# Nanobody edits against a Streptomyces OmpR/PhoB-type domain protein

The target was an OmpR/PhoB-type domain-containing protein from Streptomyces, possibly one domain of it. Its mostly helical site combined a hydrophobic patch around Leu30 and Phe149 with charged residues such as Glu31, Arg40 and Glu151. All structures and binding effects here are model predictions, not experimental findings.

Target sequence: MLGRVEWTVDGHPRTIGRRRERLLLGLLLLEMGRPLPMDRLIDLLSDEDERPRSRADLYVNVCRLRASLRRGGADGSVRLVRSGSTYTLTGDPQLVDLHRFTQLVDRAQRGTEPQEVSRLASSALAEWRGAVLEDVASERTRRGVATAFDELLISAQLLRVAAEFKLRNYSSLAAELARLTAEHPEHEMLLAFRAATLYECGRRADALRVLSSARARMAARLGLDLSRGLQDLRGAILRDDPVDHHIFRCGALGAA

Starting nanobody: QVQLVETGGGLVQTGGSLRLSCKASGRTSGLIAMGWFRQAPGKERDFVAKISWSGSSTTYADSVKGRFTISRDNASNMVYLLMNNLKPEDTAVYYCAATRSFLGFDFYPDFIDYWGQGTQVTVSS

The two are predicted to dock like this:
Amino acid sequence: MLGRVEWTVDGHPRTIGRRRERLLLGLLLLEMGRPLPMDRLIDLLSDEDERPRSRADLYVNVCRLRASLRRGGADGSVRLVRSGSTYTLTGDPQLVDLHRFTQLVDRAQRGTEPQEVSRLASSALAEWRGAVLEDVASERTRRGVATAFDELLISAQLLRVAAEFKLRNYSSLAAELARLTAEHPEHEMLLAFRAATLYECGRRADALRVLSSARARMAARLGLDLSRGLQDLRGAILRDDPVDHHIFRCGALGAA
Amino acid sequence: QVQLVETGGGLVQTGGSLRLSCKASGRTSGLIAMGWFRQAPGKERDFVAKISWSGSSTTYADSVKGRFTISRDNASNMVYLLMNNLKPEDTAVYYCAATRSFLGFDFYPDFIDYWGQGTQVTVSS
């Protein structure tokens, strides 16, 4: 589950040992299969208010984590391997909701059929459950990882939006884009899709109001006009021209 | 696969300015951040600046704060490094870099997934 680090044994969730062990497991799971340098792990395990950690402290945490994984029973599901000055957690990435999410987004990006792209993006978004490492990480580490997840979440939402737009599912998309633009009021591609979706619904005045509101916010905050892409979209809507090439030429999704 | 292509390097006098550009192409979905490293002769690659993929967050090395500005074009997969008030110690090969790693938020080199070929910046005294 995206969010807190948990382990299921015999059909029941279990909390792994101490806070440091849970944080260590979470870091290893985030980068499953990738060698993690010991010095990086020591830095990420350190709290700002505590004395600097050492390699000896890391060895204790690793030993305890290995013992906890053995007590959890699964063994062979994941394995913590040392190689030189690195540790790697190996195992099937499909066991981790985060890596299921990432793989679904990657598959959606490669998809050419809008219905399949929408299905894959929707499946990826269904894996999303909240902030990662929330209860165990330092504020710096938690914010850094959360920023990375927010980047991926927006990408998945855009893949689904673009696919649904190609499928001409404008009614349901309009409601979703109202919510997404409220959450991300200065996100240009979301604003573009919202205006274009309203226009395709025959709500030309509403589409122009969305762009006028964005223009007003940019003028008030930054003293700037709309971006070139949004100005071109606005012009097309005013002329009652087709808008598809204005949306997909901007290319939030590349070849998708 | 993501390809990173840098442009804009060259020779400039002390106190001058250059703008580096980096275009990311290929499967750019899933990128978390992009940025720049530099490598002077005989030294390791050093962090210069990074920008989150959405453009919402920027970070600079202390040695370049106030002189360099990183930015991203929302309409393209372009990242720019505007380098002002250049000094001879800024002479290096500049590399565009990108990461998908969740633990790469500090832009540690071990977590960089894609590197450009590099562009030479030379600052004459």

Residues are numbered sequentially along each chain, not by an antibody scheme. Each step edited the reference, meaning the best binder so far.

## CDR3 at the hydrophobic patch

With Phe102Val engineered into CDR3, the target was predicted to find the binder a tighter partner. Valine kept target Leu30, Ala148 and Phe149 and the backbone hydrogen bond to Glu31, trading Leu98 and Leu152 for Val145. Although other contacts also lapsed, a compact side chain may have fitted more comfortably. This became the reference.

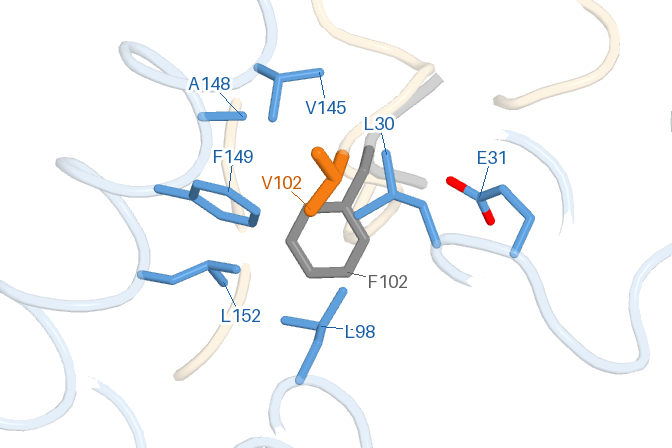
Phe102Val with target Leu30, Val145, Ala148 and Phe149, showing the old side chain in gray, the new in orange and target residues in blue. In every panel, a dashed line is a polar contact in that particular model; the text follows the consensus of the predictions, so the two can differ.

Carrying Leu103Trp, the binder was predicted to be far weaker than the reference. Leucine had nestled against target Leu27, Leu30 and Glu31, with a backbone hydrogen bond to Glu31. The tryptophan variant could not be placed reliably, perhaps because the ring was too large. Leucine stayed.

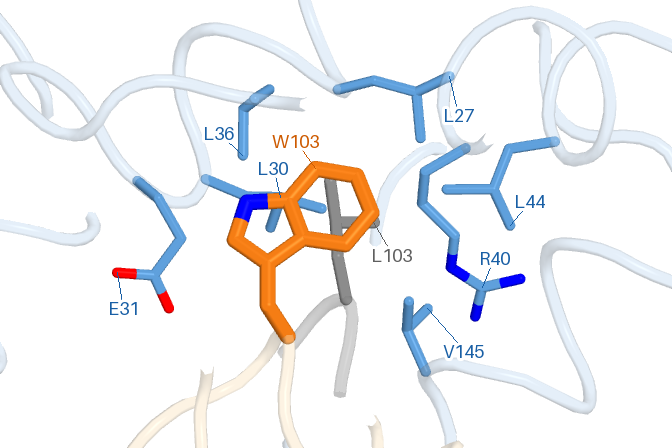
Leu103Trp with target Leu27, Leu30 and Glu31.

## CDR1 and CDR2 around target Glu151 and Arg110

Ile32Asn, in CDR1, seemed highly unfavorable to modelled binding. Isoleucine had rested on target Ala148, Glu151 and Leu152, whereas asparagine only grazed Ala148. A polar amide was presumably a poor substitute for that hydrocarbon surface, and the edit was dropped.

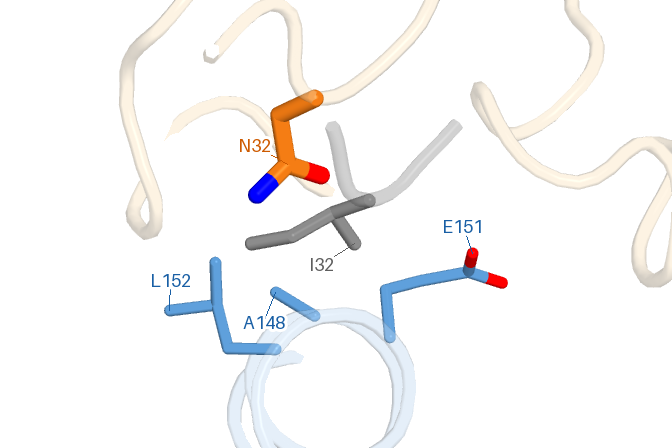
Ile32Asn with target Ala148, Glu151 and Leu152.

With Trp53Asn in CDR2, binding was expected to be comparable. Both residues hydrogen-bonded to target Glu151 through the backbone, which may explain why the side chain mattered little. The reference was unchanged.

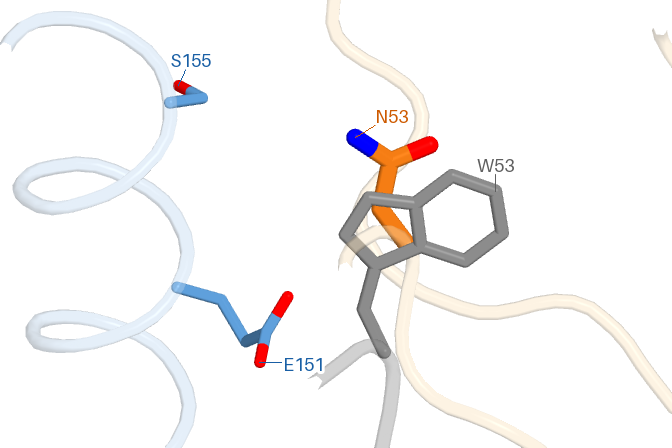
Trp53Asn with target Glu151 and Ser155.

The CDR1 variant Arg27Ser was judged equivalent to the reference in predicted binding. Arginine had leaned on target Arg110, placing two positive charges close together, while serine made no lasting contact. Lost packing and relieved repulsion may have cancelled out. Arginine stayed.

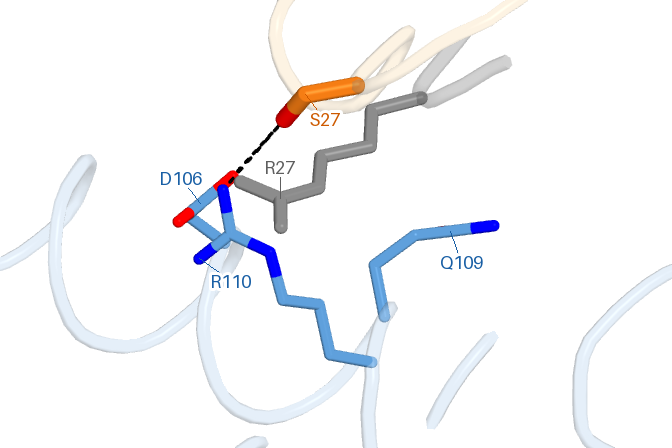
Arg27Ser with target Asp106, Gln109 and Arg110.

## CDR3 beside target Gly144

With Phe105Leu, the target was predicted to find the binder a looser partner. Phenylalanine had lain against target Gly144, and leucine met Thr147 instead. A flat ring may cover the helix surface at a glycine better than a branched chain does. The edit was dropped.

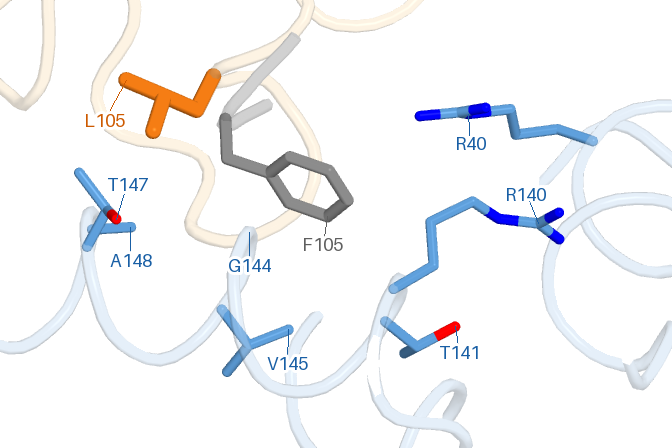
Phe105Leu with target Gly144 and Thr147.

## CDR1 around target Asp106 and Gln109

Carrying Ser29Arg, the binder was expected to be weaker than the reference. Arginine kept serine's contact with target Gln109, reached Leu253 and hydrogen-bonded to the Ala252 backbone, while binder Phe111 lost target Arg34. These contacts did not clearly explain the decline. Serine stayed.

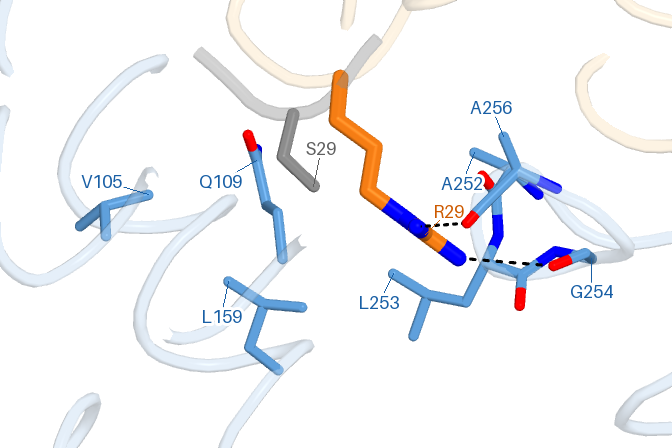
Ser29Arg with target Gln109, Ala252 and Leu253.

Gly30Arg appeared favorable to predicted binding. Glycine had only brushed target Leu152, but arginine lay along target Thr102, Val105 and Asp106 and formed a salt bridge with that aspartate. Binder Asp106 also regained a salt bridge to target Arg140. The added packing and charge pairing plausibly helped, and this became the reference.

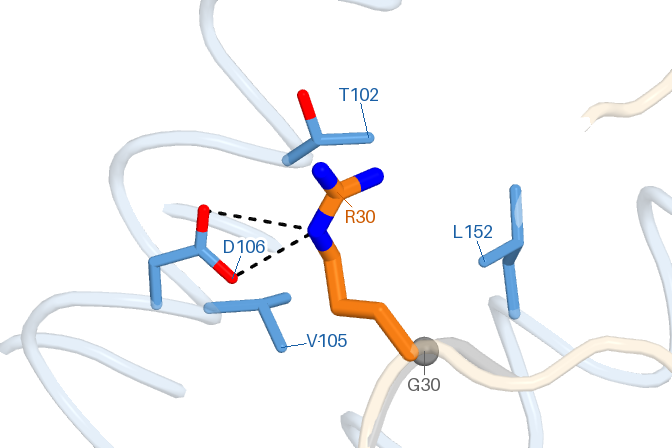
Gly30Arg with target Thr102, Val105 and Asp106.

## Across the binding loops

When Arg30His, Trp53Thr, Phe105Leu and Asp106Trp were made together, binding was expected to be much poorer. Histidine held target Asp106 through a hydrogen bond in place of the salt bridge, and threonine made a backbone hydrogen bond to target Glu151. Binder Leu105 and Trp106 had no stable contacts, forfeiting packing on target Leu44, Gly144 and Val145 and salt bridges to Arg40 and Arg140. Phe105Leu had already fared worse alone, but its share here was unknown. None was kept.

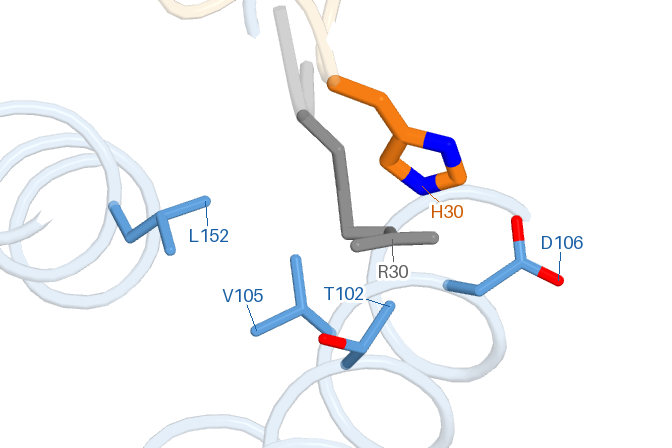
Arg30His with target Thr102, Val105 and Asp106.

The Ile32Leu variant was judged worse than the reference in computed binding. Leucine kept target Leu152 but exchanged Ala148 for Glu151, and binder Leu103 lost a backbone hydrogen bond to target Arg40. Since both side chains are hydrophobic and equal in size, isoleucine's shape seemed to matter. It stayed.

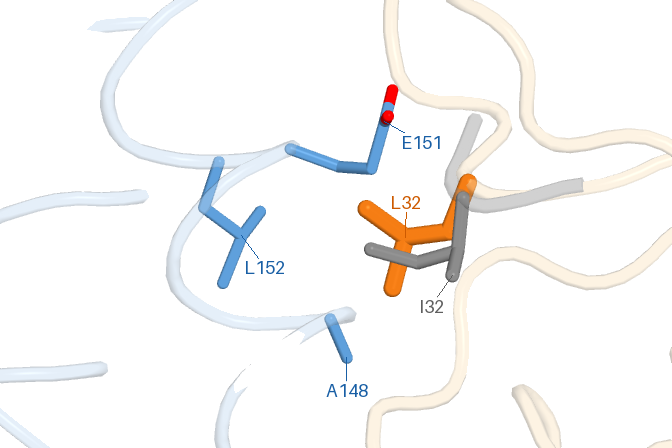
Ile32Leu with target Ala148, Glu151 and Leu152.

With Phe111Met in CDR3, the target was predicted to hold the binder less tightly. The ring had spanned target Glu31, Arg34, Leu36 and Arg40, and methionine retained only the latter two. The narrower chain probably covered this surface less fully. The edit was set aside.

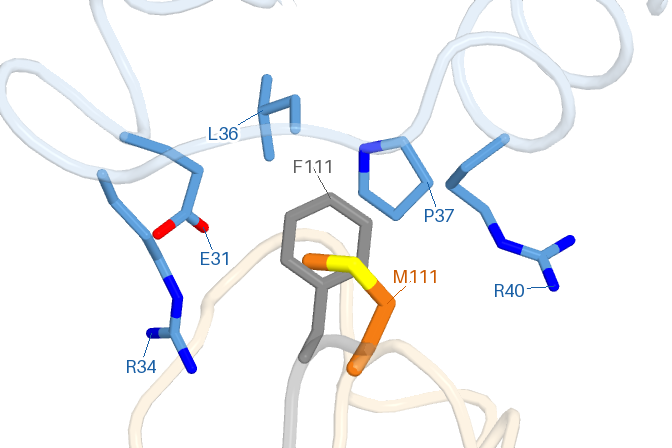
Phe111Met with target Glu31, Arg34, Leu36 and Arg40.

Carrying Arg30Ser, Ser52Gly, Asp106Leu and Phe111Met, the binder was predicted to be stronger than the reference. Its pose shifted. Ser30 gave up the salt bridge to target Asp106, and Gly52 lost serine's hydrogen bond to target Glu151. Leu106 settled on target Gly144, giving up salt bridges to Arg40 and Arg140 but ending a like-charge approach to Asp43. Met111 touched target Glu31, Leu36 and Arg40, while binder Ser54 gained target Ser155 and His187.

No single edit could be credited. Phe111Met had been unfavorable alone, so it either suited the new pose or was outweighed by the others. All four entered the reference.

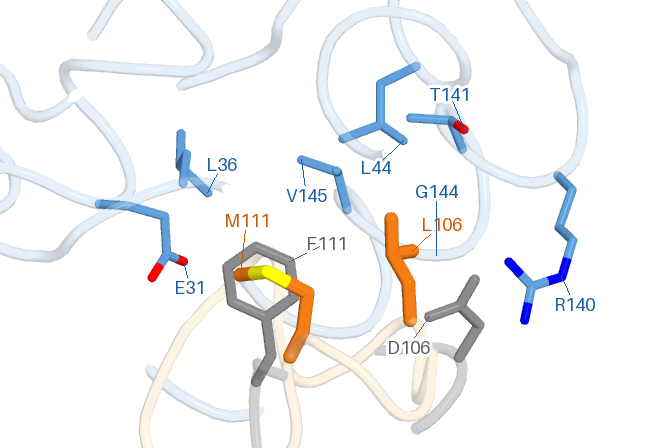
Phe111Met and Asp106Leu with target Glu31, Leu36, Arg140 and Gly144.

## The target helix from Thr147 to Glu151

Gly52Arg, in CDR2, seemed strongly unfavorable to modelled binding. Glycine had scarcely met target Glu151, and arginine only skimmed it and Ala148, forming no salt bridge. Binder Ser29 also lost target Gln109. The long side chain may have disturbed how the loops sat. Glycine stayed.

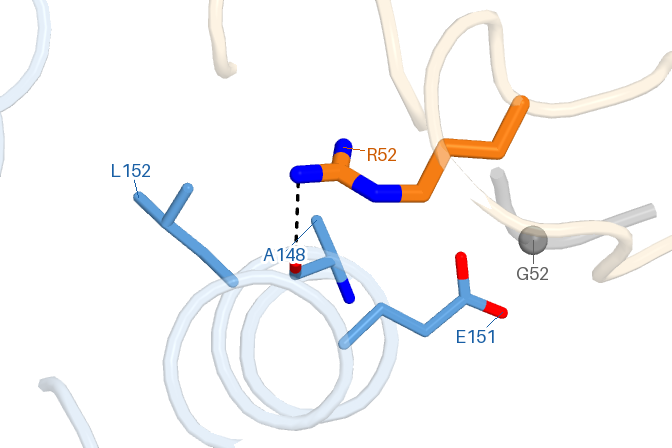
Gly52Arg with target Ala148 and Glu151.

With Phe105Lys, binding was expected to be much poorer. Lysine kept the ring's contacts with target Thr147, Ala148 and Glu151, adding a salt bridge to Glu151 and a hydrogen bond to the Thr147 backbone. These gains may not have repaid the cost of partly burying a charge and losing the aromatic surface. Phenylalanine stayed.

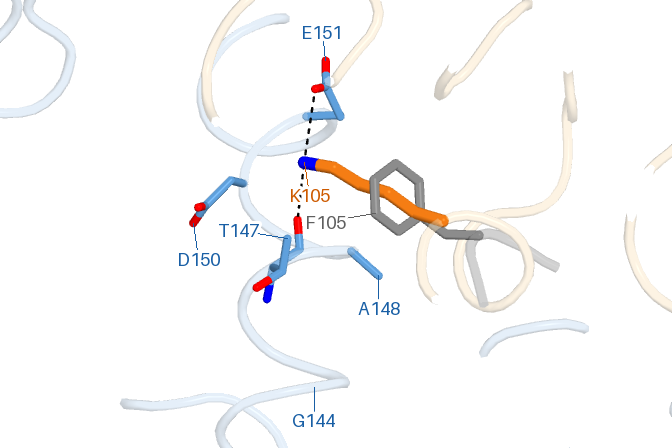
Phe105Lys with target Thr147, Ala148 and Glu151.

## What the target wants from a binder

The best design differed from the start by Gly30Ser, Ser52Gly, Phe102Val, Asp106Leu and Phe111Met. It was predicted to bind far better, with a confidently modelled interface.

Final nanobody: QVQLVETGGGLVQTGGSLRLSCKASGRTSSLIAMGWFRQAPGKERDFVAKIGWSGSSTTYADSVKGRFTISRDNASNMVYLLMNNLKPEDTAVYYCAATRSVLGFLFYPDMIDYWGQGTQVTVSS

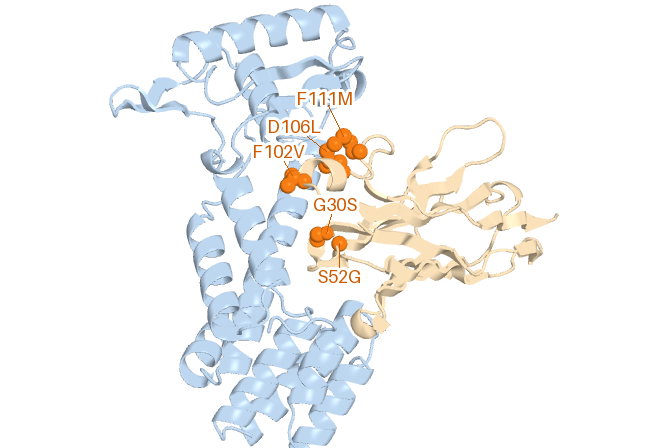
The whole final complex, with the target in pale blue, the binder in pale orange and side chains that differ from the start as orange spheres.

The predictions favored a hydrophobic core on the binder: compact valine at 102 and leucine at 103 near target Leu30, with isoleucine at 32 and phenylalanine at 105 near target Ala148. Around it, the CDR2 backbone hydrogen-bonded to target Glu151, and the unedited binder residues Ser101, Asp110 and Asp113 paired with target Glu31, Arg40 and Arg34, respectively.

Binder positions 27 and 53 tolerated the smaller polar residues tried. Arginine at 30 helped in the earlier pose, whereas Ser30, Gly52, Leu106 and Met111 were supported only as a set. The predictions argued against tryptophan at 103, arginine at 29 or 52, asparagine or leucine at 32, and leucine or lysine at 105, even where the replacement added polar contacts.